# Design review: a nanobody against putative GTP cyclohydrolase 1 type 2

Target, a bacterial putative GTP cyclohydrolase 1 type 2: MYKLVFFVPESHKELVKEAIFNAGAGQFDGYEFCSWETLGTGQFRPLSGSQPFIGESGKIEQVNEYRVETICTNDTIKAAVSALKLAHPYEEPAYQYWLVNQEDF

Starting nanobody, numbered sequentially rather than by an antibody scheme: QLQLVESGGGLVQAGGSMRLSCAASGSIINDFNGWHRQAPGKQRELVAAIYEDRPTYDDSVKGRFTISRDNTKNTVYLQMNSLKVEDTAVYYCARVNPNYTGRNYWGQGTQVTVSS

Predicted complex (target, then binder):
Amino acid sequence: MYKLVFFVPESHKELVKEAIFNAGAGQFDGYEFCSWETLGTGQFRPLSGSQPFIGESGKIEQVNEYRVETICTNDTIKAAVSALKLAHPYEEPAYQYWLVNQEDF
Amino acid sequence: QLQLVESGGGLVQAGGSMRLSCAASGSIINDFNGWHRQAPGKQRELVAAIYEDRPTYDDSVKGRFTISRDNTKNTVYLQMNSLKVEDTAVYYCARVNPNYTGRNYWGQGTQVTVSS
Repeated sequence: MYKLVFFVPESHKELVKEAIFNAGAGQFDGYEFCSWETLGTGQFRPLSGSQPFIGESGKIEQVNEYRVETICTNDTIKAAVSALKLAHPYEEPAYQYWLVNQEDF
Repeated sequence: QLQLVESGGGLVQAGGSMRLSCAASGSIINDFNGWHRQAPGKQRELVAAIYEDRPTYDDSVKGRFTISRDNTKNTVYLQMNSLKVEDTAVYYCARVNPNYTGRNYWGQGTQVTVSS
């Protein structure tokens, strides 16, 4: 089982969530469309020679965005990441996934 | 080599209907297929997507637009009803293969203009 995490502006949050859920993300134990999210502040500084989508080279930028987290199986993670890339407003969306266990220690 | 060709755009009056088609040079089975649009001065954004038989719609088009596909013709459709002037944009079809997530494939775009 994978944990999938991505970052998205509020304007596209529900569109992106629906796309990845239709790809099979967020299914667990008789429930579907399972996720958790929190509003936060993203921060970065574009380096010289970059082509930033937001901000200017050398300036620290801060943006309000949601961190959205859901689960995927081995069979659904590739479809979920593909849906994320198709639906996300950024060409290079920030996301990560990793294997998780739900068993006791 | 995958190629995508849009057709069906043009001029239509508000309240009217139009259907866009996106023909692919190869099989579209097991791919994400979508329609994006880019209005003047705006970023290109997803309008509708379909994976297997499950569609996703932007809220601005729910109930008016329908995405569908014909796997035997390798073609994806966007049926647009109750068109509004705000729907004026260049419409692009897009495709992503889940087994190879390097980048999206894009068509050349078709203009849709909705007049009042």

All structures and binding effects described here are computed, and none has been measured.

## 1. N104V

The mutation N104V replaces a CDR3 asparagine that only grazes target K85 and L86. The variant is predicted to bind the target better than the starting design, and becomes the current lead. V104 rests against both residues, and binder V96 now reaches target L86 too. A compact nonpolar group probably suits the leucine and the hydrocarbon stem of the lysine better than an amide does.

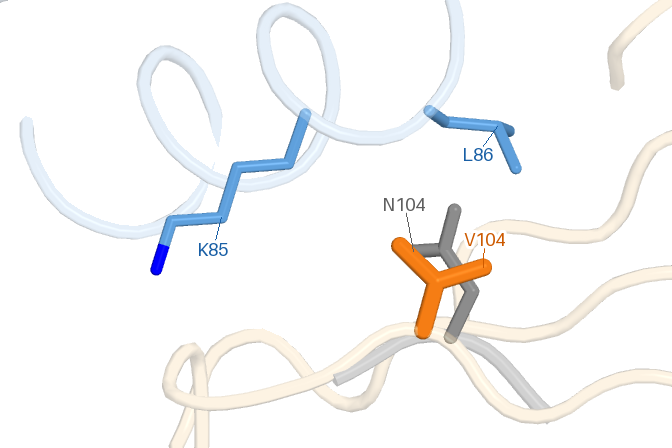
N104V, with the old side chain in gray, the new one in orange, and target K85 and L86 in blue. Each close-up shows one of several predicted models, with close polar atoms joined by dashes; a bond that most other predictions lack is treated as absent in the text.

## 2. P55A

The binder is altered by P55A in CDR2, where the proline's backbone hydrogen-bonds to target N22. Its predicted grip stays about as it was, and the lead is unchanged. Alanine keeps the bond, which evidently does not depend on the proline ring.

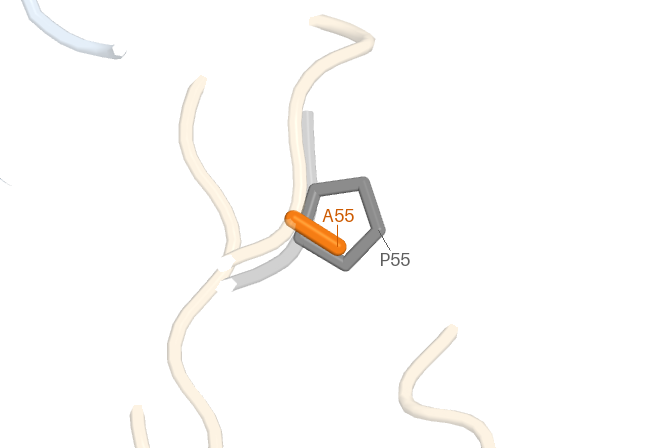
Close-up of P55A in the binder.

## 3. T56H

Binder T56, in CDR2, lies against target E18 and A19 and hydrogen-bonds to N22. Introduced into the current lead, T56H produces a large loss in predicted binding. The variant cannot be placed reliably on the target, so its contacts are unknown. The imidazole ring may be too large for a spot where threonine fits closely against a helix.

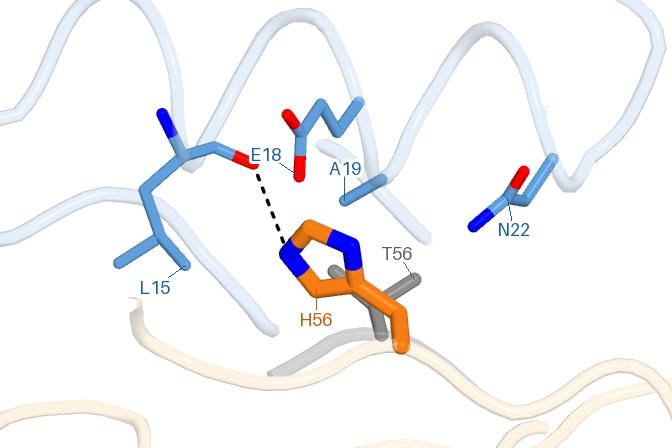
T56H with target L15, E18, A19 and N22.

## 4. V104E

Binder V104 leans on target K85 and L86. If V104E is engineered into the lead, the target is expected to find it a looser partner. Glutamate only brushes K85, and although binder W106 gains contact with L86, binder F32 loses target A23, A79 and S82. The nearby lysine apparently does not repay the cost of exchanging nonpolar contact for a charge.

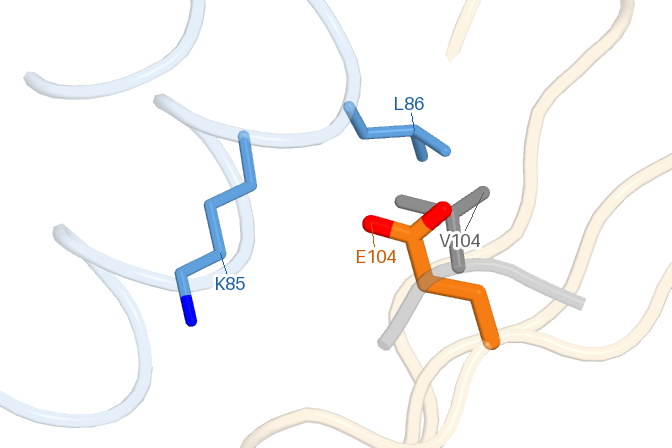
V104E with target K85 and L86.

## 5. V96Y

V96Y puts an aromatic ring in place of a CDR3 valine that sits against target S82 and L86. The variant is predicted to bind far worse than the current lead. Tyrosine keeps S82 but loses L86, the binder shifts on the target, and binder V104 parts from target K85. The ring probably needs more room than this site offers.

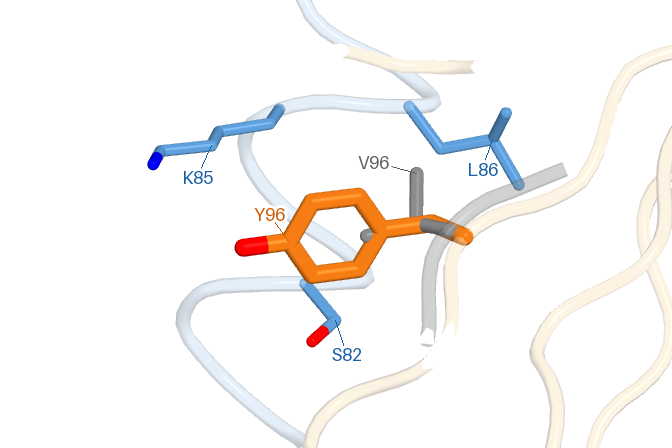
V96Y with target S82, K85 and L86.

## 6. N33D

The lead is altered by N33D, at a CDR1 residue in marginal contact with target L86. Its modelled grip is essentially unchanged, so asparagine stays. Aspartate is just as peripheral, which may be why the added charge matters little.

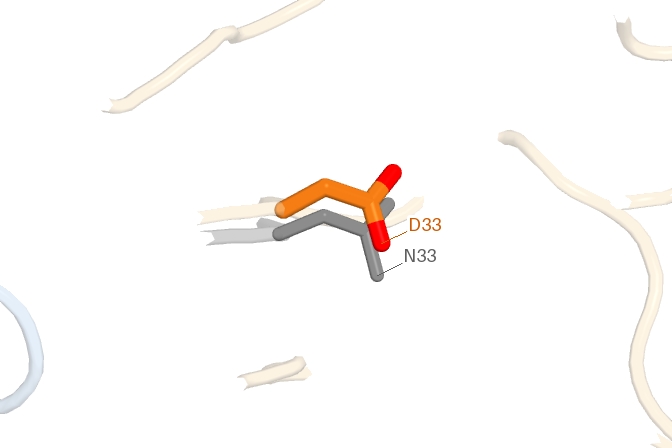
Close-up of N33D in the binder.

## 7. G34Y

Binder G34, also in CDR1, has no side chain and only skims target L86. Introduced into the current lead, G34Y produces a steep fall in computed binding. No dependable bound arrangement emerges. A plausible reading is that glycine leaves space for the target to approach, and tyrosine fills it.

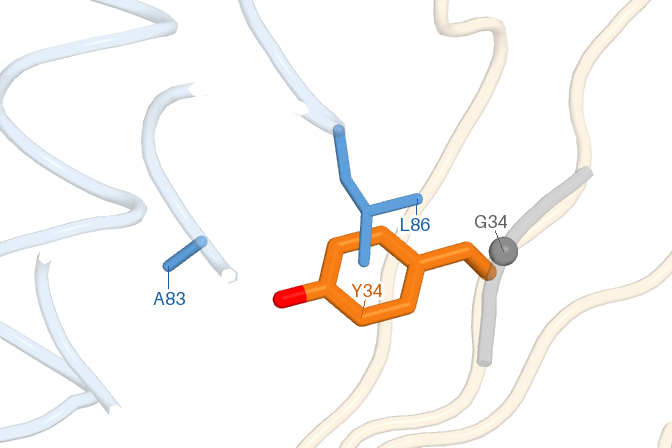
G34Y with target A83 and L86.

## 8. V96E

V96E places a carboxylate where the binder's valine meets target S82 and L86. With this mutation, the target is predicted to find the binder a much looser partner than the lead. E96 still touches S82 but gives up L86. Lost hydrophobic contact and the cost of drawing a charge away from water are likely causes.

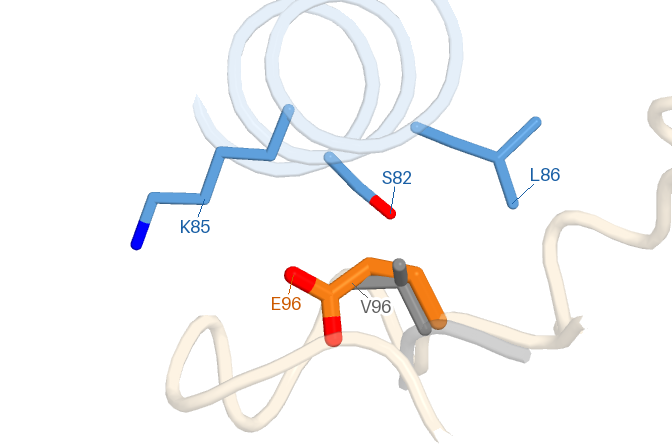
V96E with target S82, K85 and L86.

## 9. T101D

T101D changes a CDR3 threonine whose backbone hydrogen-bonds to target K85. The variant is predicted to bind better and becomes the current lead, carrying N104V with it. D101 makes no lasting contact with the target, and the backbone bond to K85 passes to binder G102. Aspartate may favor a different loop shape or attract the lysine from a distance, but the contacts do not settle the cause.

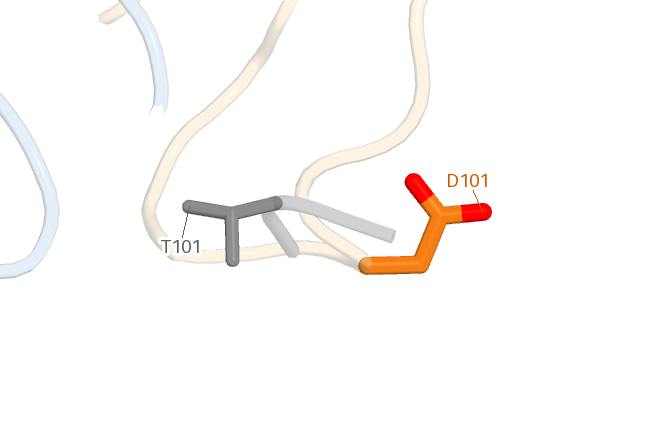
T101D, with the previous binder laid onto the new pose.

## 10. Y51K

The binder is altered by Y51K, which removes a CDR2 ring lying against target A23 and A79. Its predicted grip is loosened relative to the lead. Lysine finds no stable partner on the target, and binder F32 loses target S82. These alanines offer a nonpolar surface that probably suits a ring better than a flexible, charged chain.

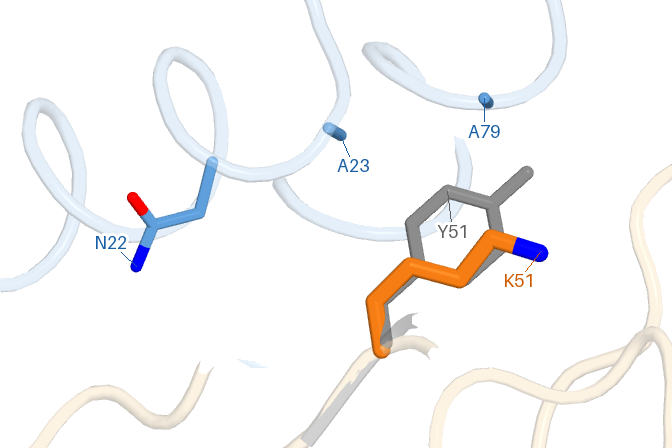
Y51K with target N22, A23 and A79.

## 11. Y57F

Binder Y57, in CDR2, makes only glancing contact with target L15 and E18. Introduced into the current lead, Y57F produces no clear change in predicted binding and is not kept. Phenylalanine touches the same residues just as lightly, suggesting that the hydroxyl contributes little.

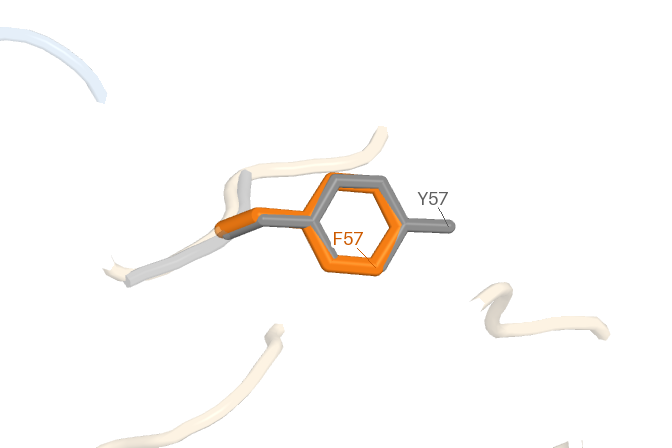
Close-up of Y57F in the binder.

## 12. R54K

Binder R54, in CDR2, rests on target N22 and hydrogen-bonds to its backbone. If R54K is built into the lead, the target is expected to find it much the same partner, so arginine stays. Lysine keeps the contact without the hydrogen bond, which therefore seems dispensable.

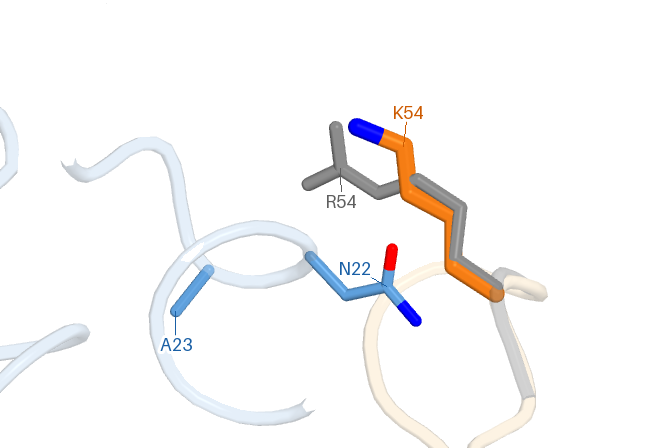
R54K with target N22 and A23.

## 13. V104Y

V104Y enlarges the binder residue lying against target K85 and L86. The variant is predicted to bind worse than the current lead. Tyrosine retains both contacts and hydrogen-bonds to the backbone of target S82 and L86, while binder L46 gains contact with L86. However, the backbone bond from binder G102 to K85 disappears. Accommodating the ring may cost the loop more than the added bonds return.

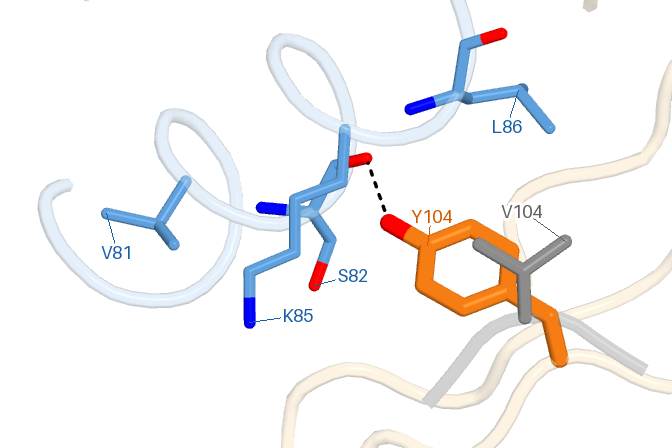
V104Y with target V81, S82, K85 and L86.

## 14. P98I

The binder is altered by P98I, at a CDR3 proline touching target K78, A79 and S82. Its computed grip remains about the same, and the lead keeps proline. Isoleucine touches only A79, so the other contacts may be worth little, or be offset in a way that is not evident.

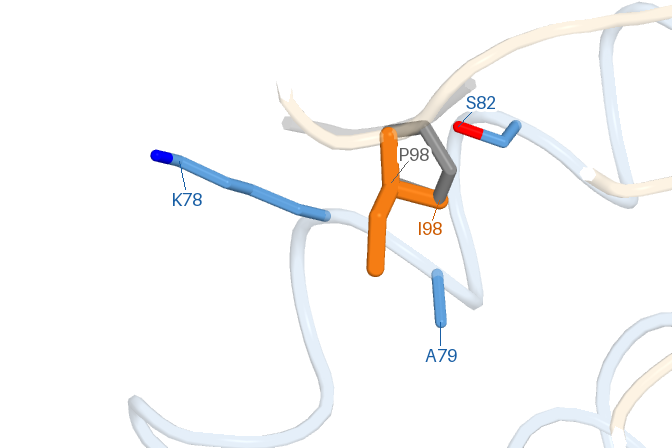
P98I with target K78, A79 and S82.

## 15. Y100D

Binder Y100, in CDR3, has no persistent contact with the target. Introduced into the current lead, Y100D leaves predicted binding about level and is not carried forward. Aspartate does not engage the target either, which probably explains why so different a side chain is tolerated.

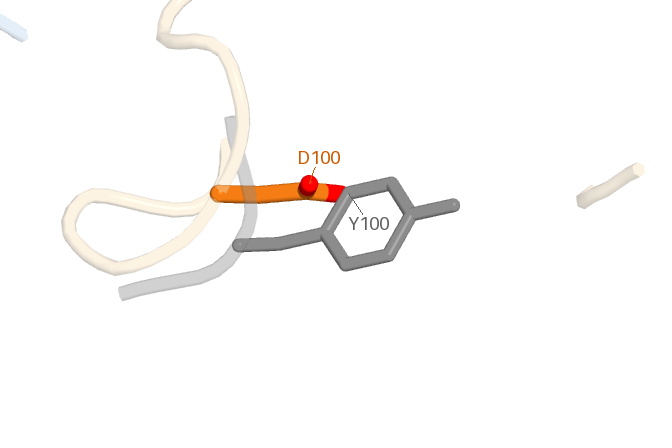
Close-up of Y100D in the binder.

## 16. F32W

Binder F32, in CDR1, sits among target A23, A79, S82 and A83. If F32W is engineered into the lead, the target is predicted to find it a far looser partner. Tryptophan keeps A83 but trades the others for target A19 and L86. The larger ring seems unable to settle where phenylalanine does.

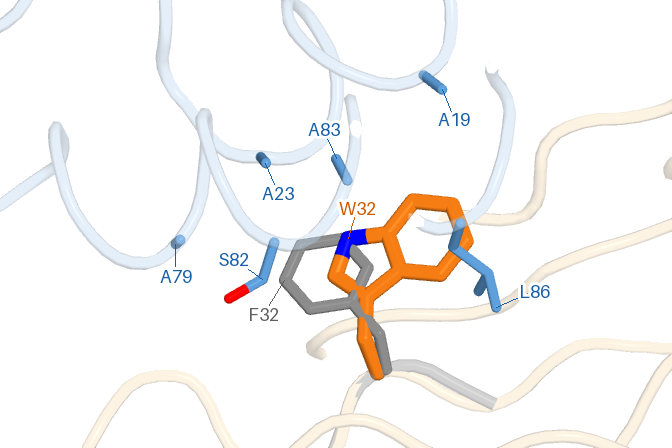
F32W with target A19, A23, A79, S82, A83 and L86.

## 17. V96H

V96H substitutes a polar ring for the binder valine beside target S82 and L86. The variant is predicted to bind far worse than the current lead. Histidine touches and hydrogen-bonds to S82 but loses L86, and binder P98 loses target A79. As with tyrosine and glutamate, the result suggests a need for a small nonpolar side chain that meets L86.

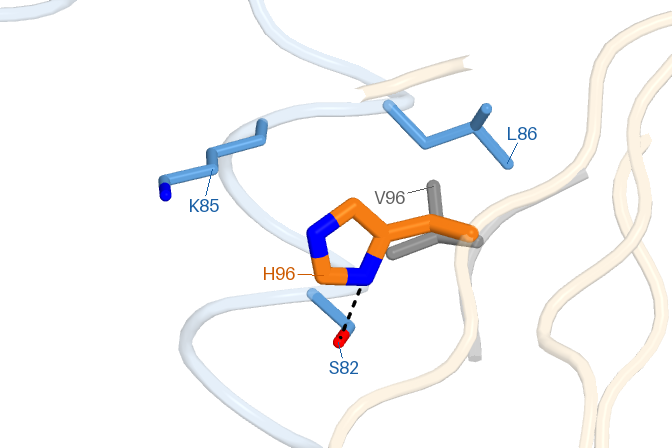
V96H with target S82, K85 and L86.

## 18. F32V

The binder is altered by F32V, removing the ring that contacts target A23, A79, S82 and A83. Its predicted grip is tightened, and the mutation joins N104V and T101D in the current lead. Valine keeps S82 and A83, gives up A23 and A79, and picks up target L86, which binder V104 ceases to touch. Taken with F32W, this suggests that a smaller hydrophobic group fits more easily against the helix.

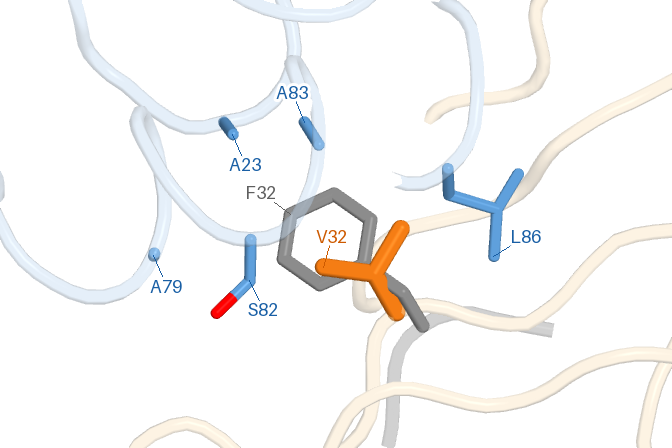
F32V with target A23, A79, S82, A83 and L86.

## 19. G34I

G34I adds a branched side chain where the binder's glycine lies just within reach of target L86. Introduced into the current lead, it produces a large loss in predicted binding. Isoleucine presses on L86 and binder V104 regains it, but binder H36 no longer nestles against that leucine. Binder Q43 also loses target F53, and V104 loses target K85. As with G34Y, added bulk probably keeps the surrounding surfaces from seating together.

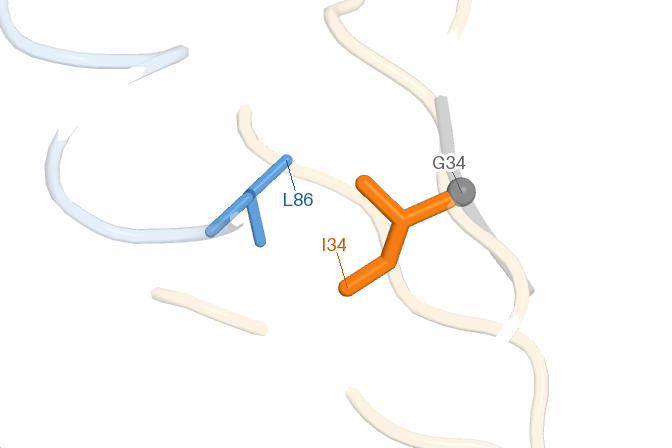
G34I with target L86.

## What this target wants from a binder

The best design of the series carries F32V, T101D and N104V. It is predicted to bind far better than the starting design, and its interface is modelled with confidence.

Final sequence: QLQLVESGGGLVQAGGSMRLSCAASGSIINDVNGWHRQAPGKQRELVAAIYEDRPTYDDSVKGRFTISRDNTKNTVYLQMNSLKVEDTAVYYCARVNPNYDGRVYWGQGTQVTVSS

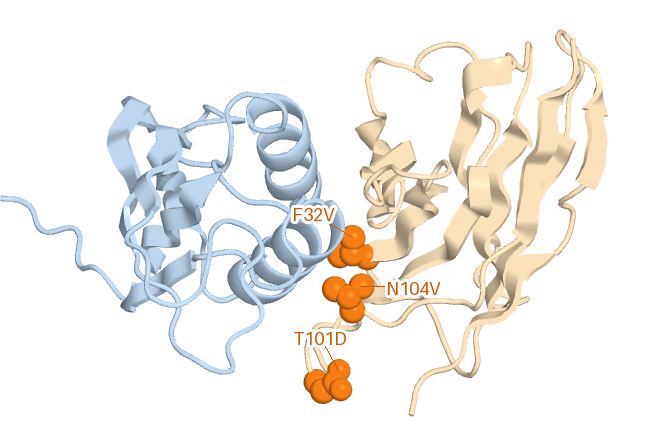
The whole final complex, with the target in pale blue, the binder in pale orange, and the side chains that differ from the start as orange spheres.

The predictions favor a binder that fits closely against two helical stretches of the target, L15 to A23 and K78 to A87. Around target S82, A83, K85 and L86, they favor compact nonpolar side chains, with valine the best residue tried at binder positions 32, 96 and 104. They also favor glycine at position 34, and aspartate at 101, with the G102 backbone bonding to target K85.

In CDR2, the predictions favor tyrosine over lysine at position 51, against target A23 and A79, and a small hydrogen-bonding threonine at 56, beside target E18, A19 and N22. Binder framework residues H36, Q43 and L46 also form part of the modelled interface, though no variant tests them. Binder positions 33, 54, 55, 57, 98 and 100 each tolerate the one substitution tried, without a clear gain.

The predictions disfavor added bulk at binder positions 32, 34, 56, 96 and 104, along with glutamate at 96 or 104. Extra hydrogen bonds do not rescue the larger side chains at 96 and 104, so on this surface size and fit appear to come first.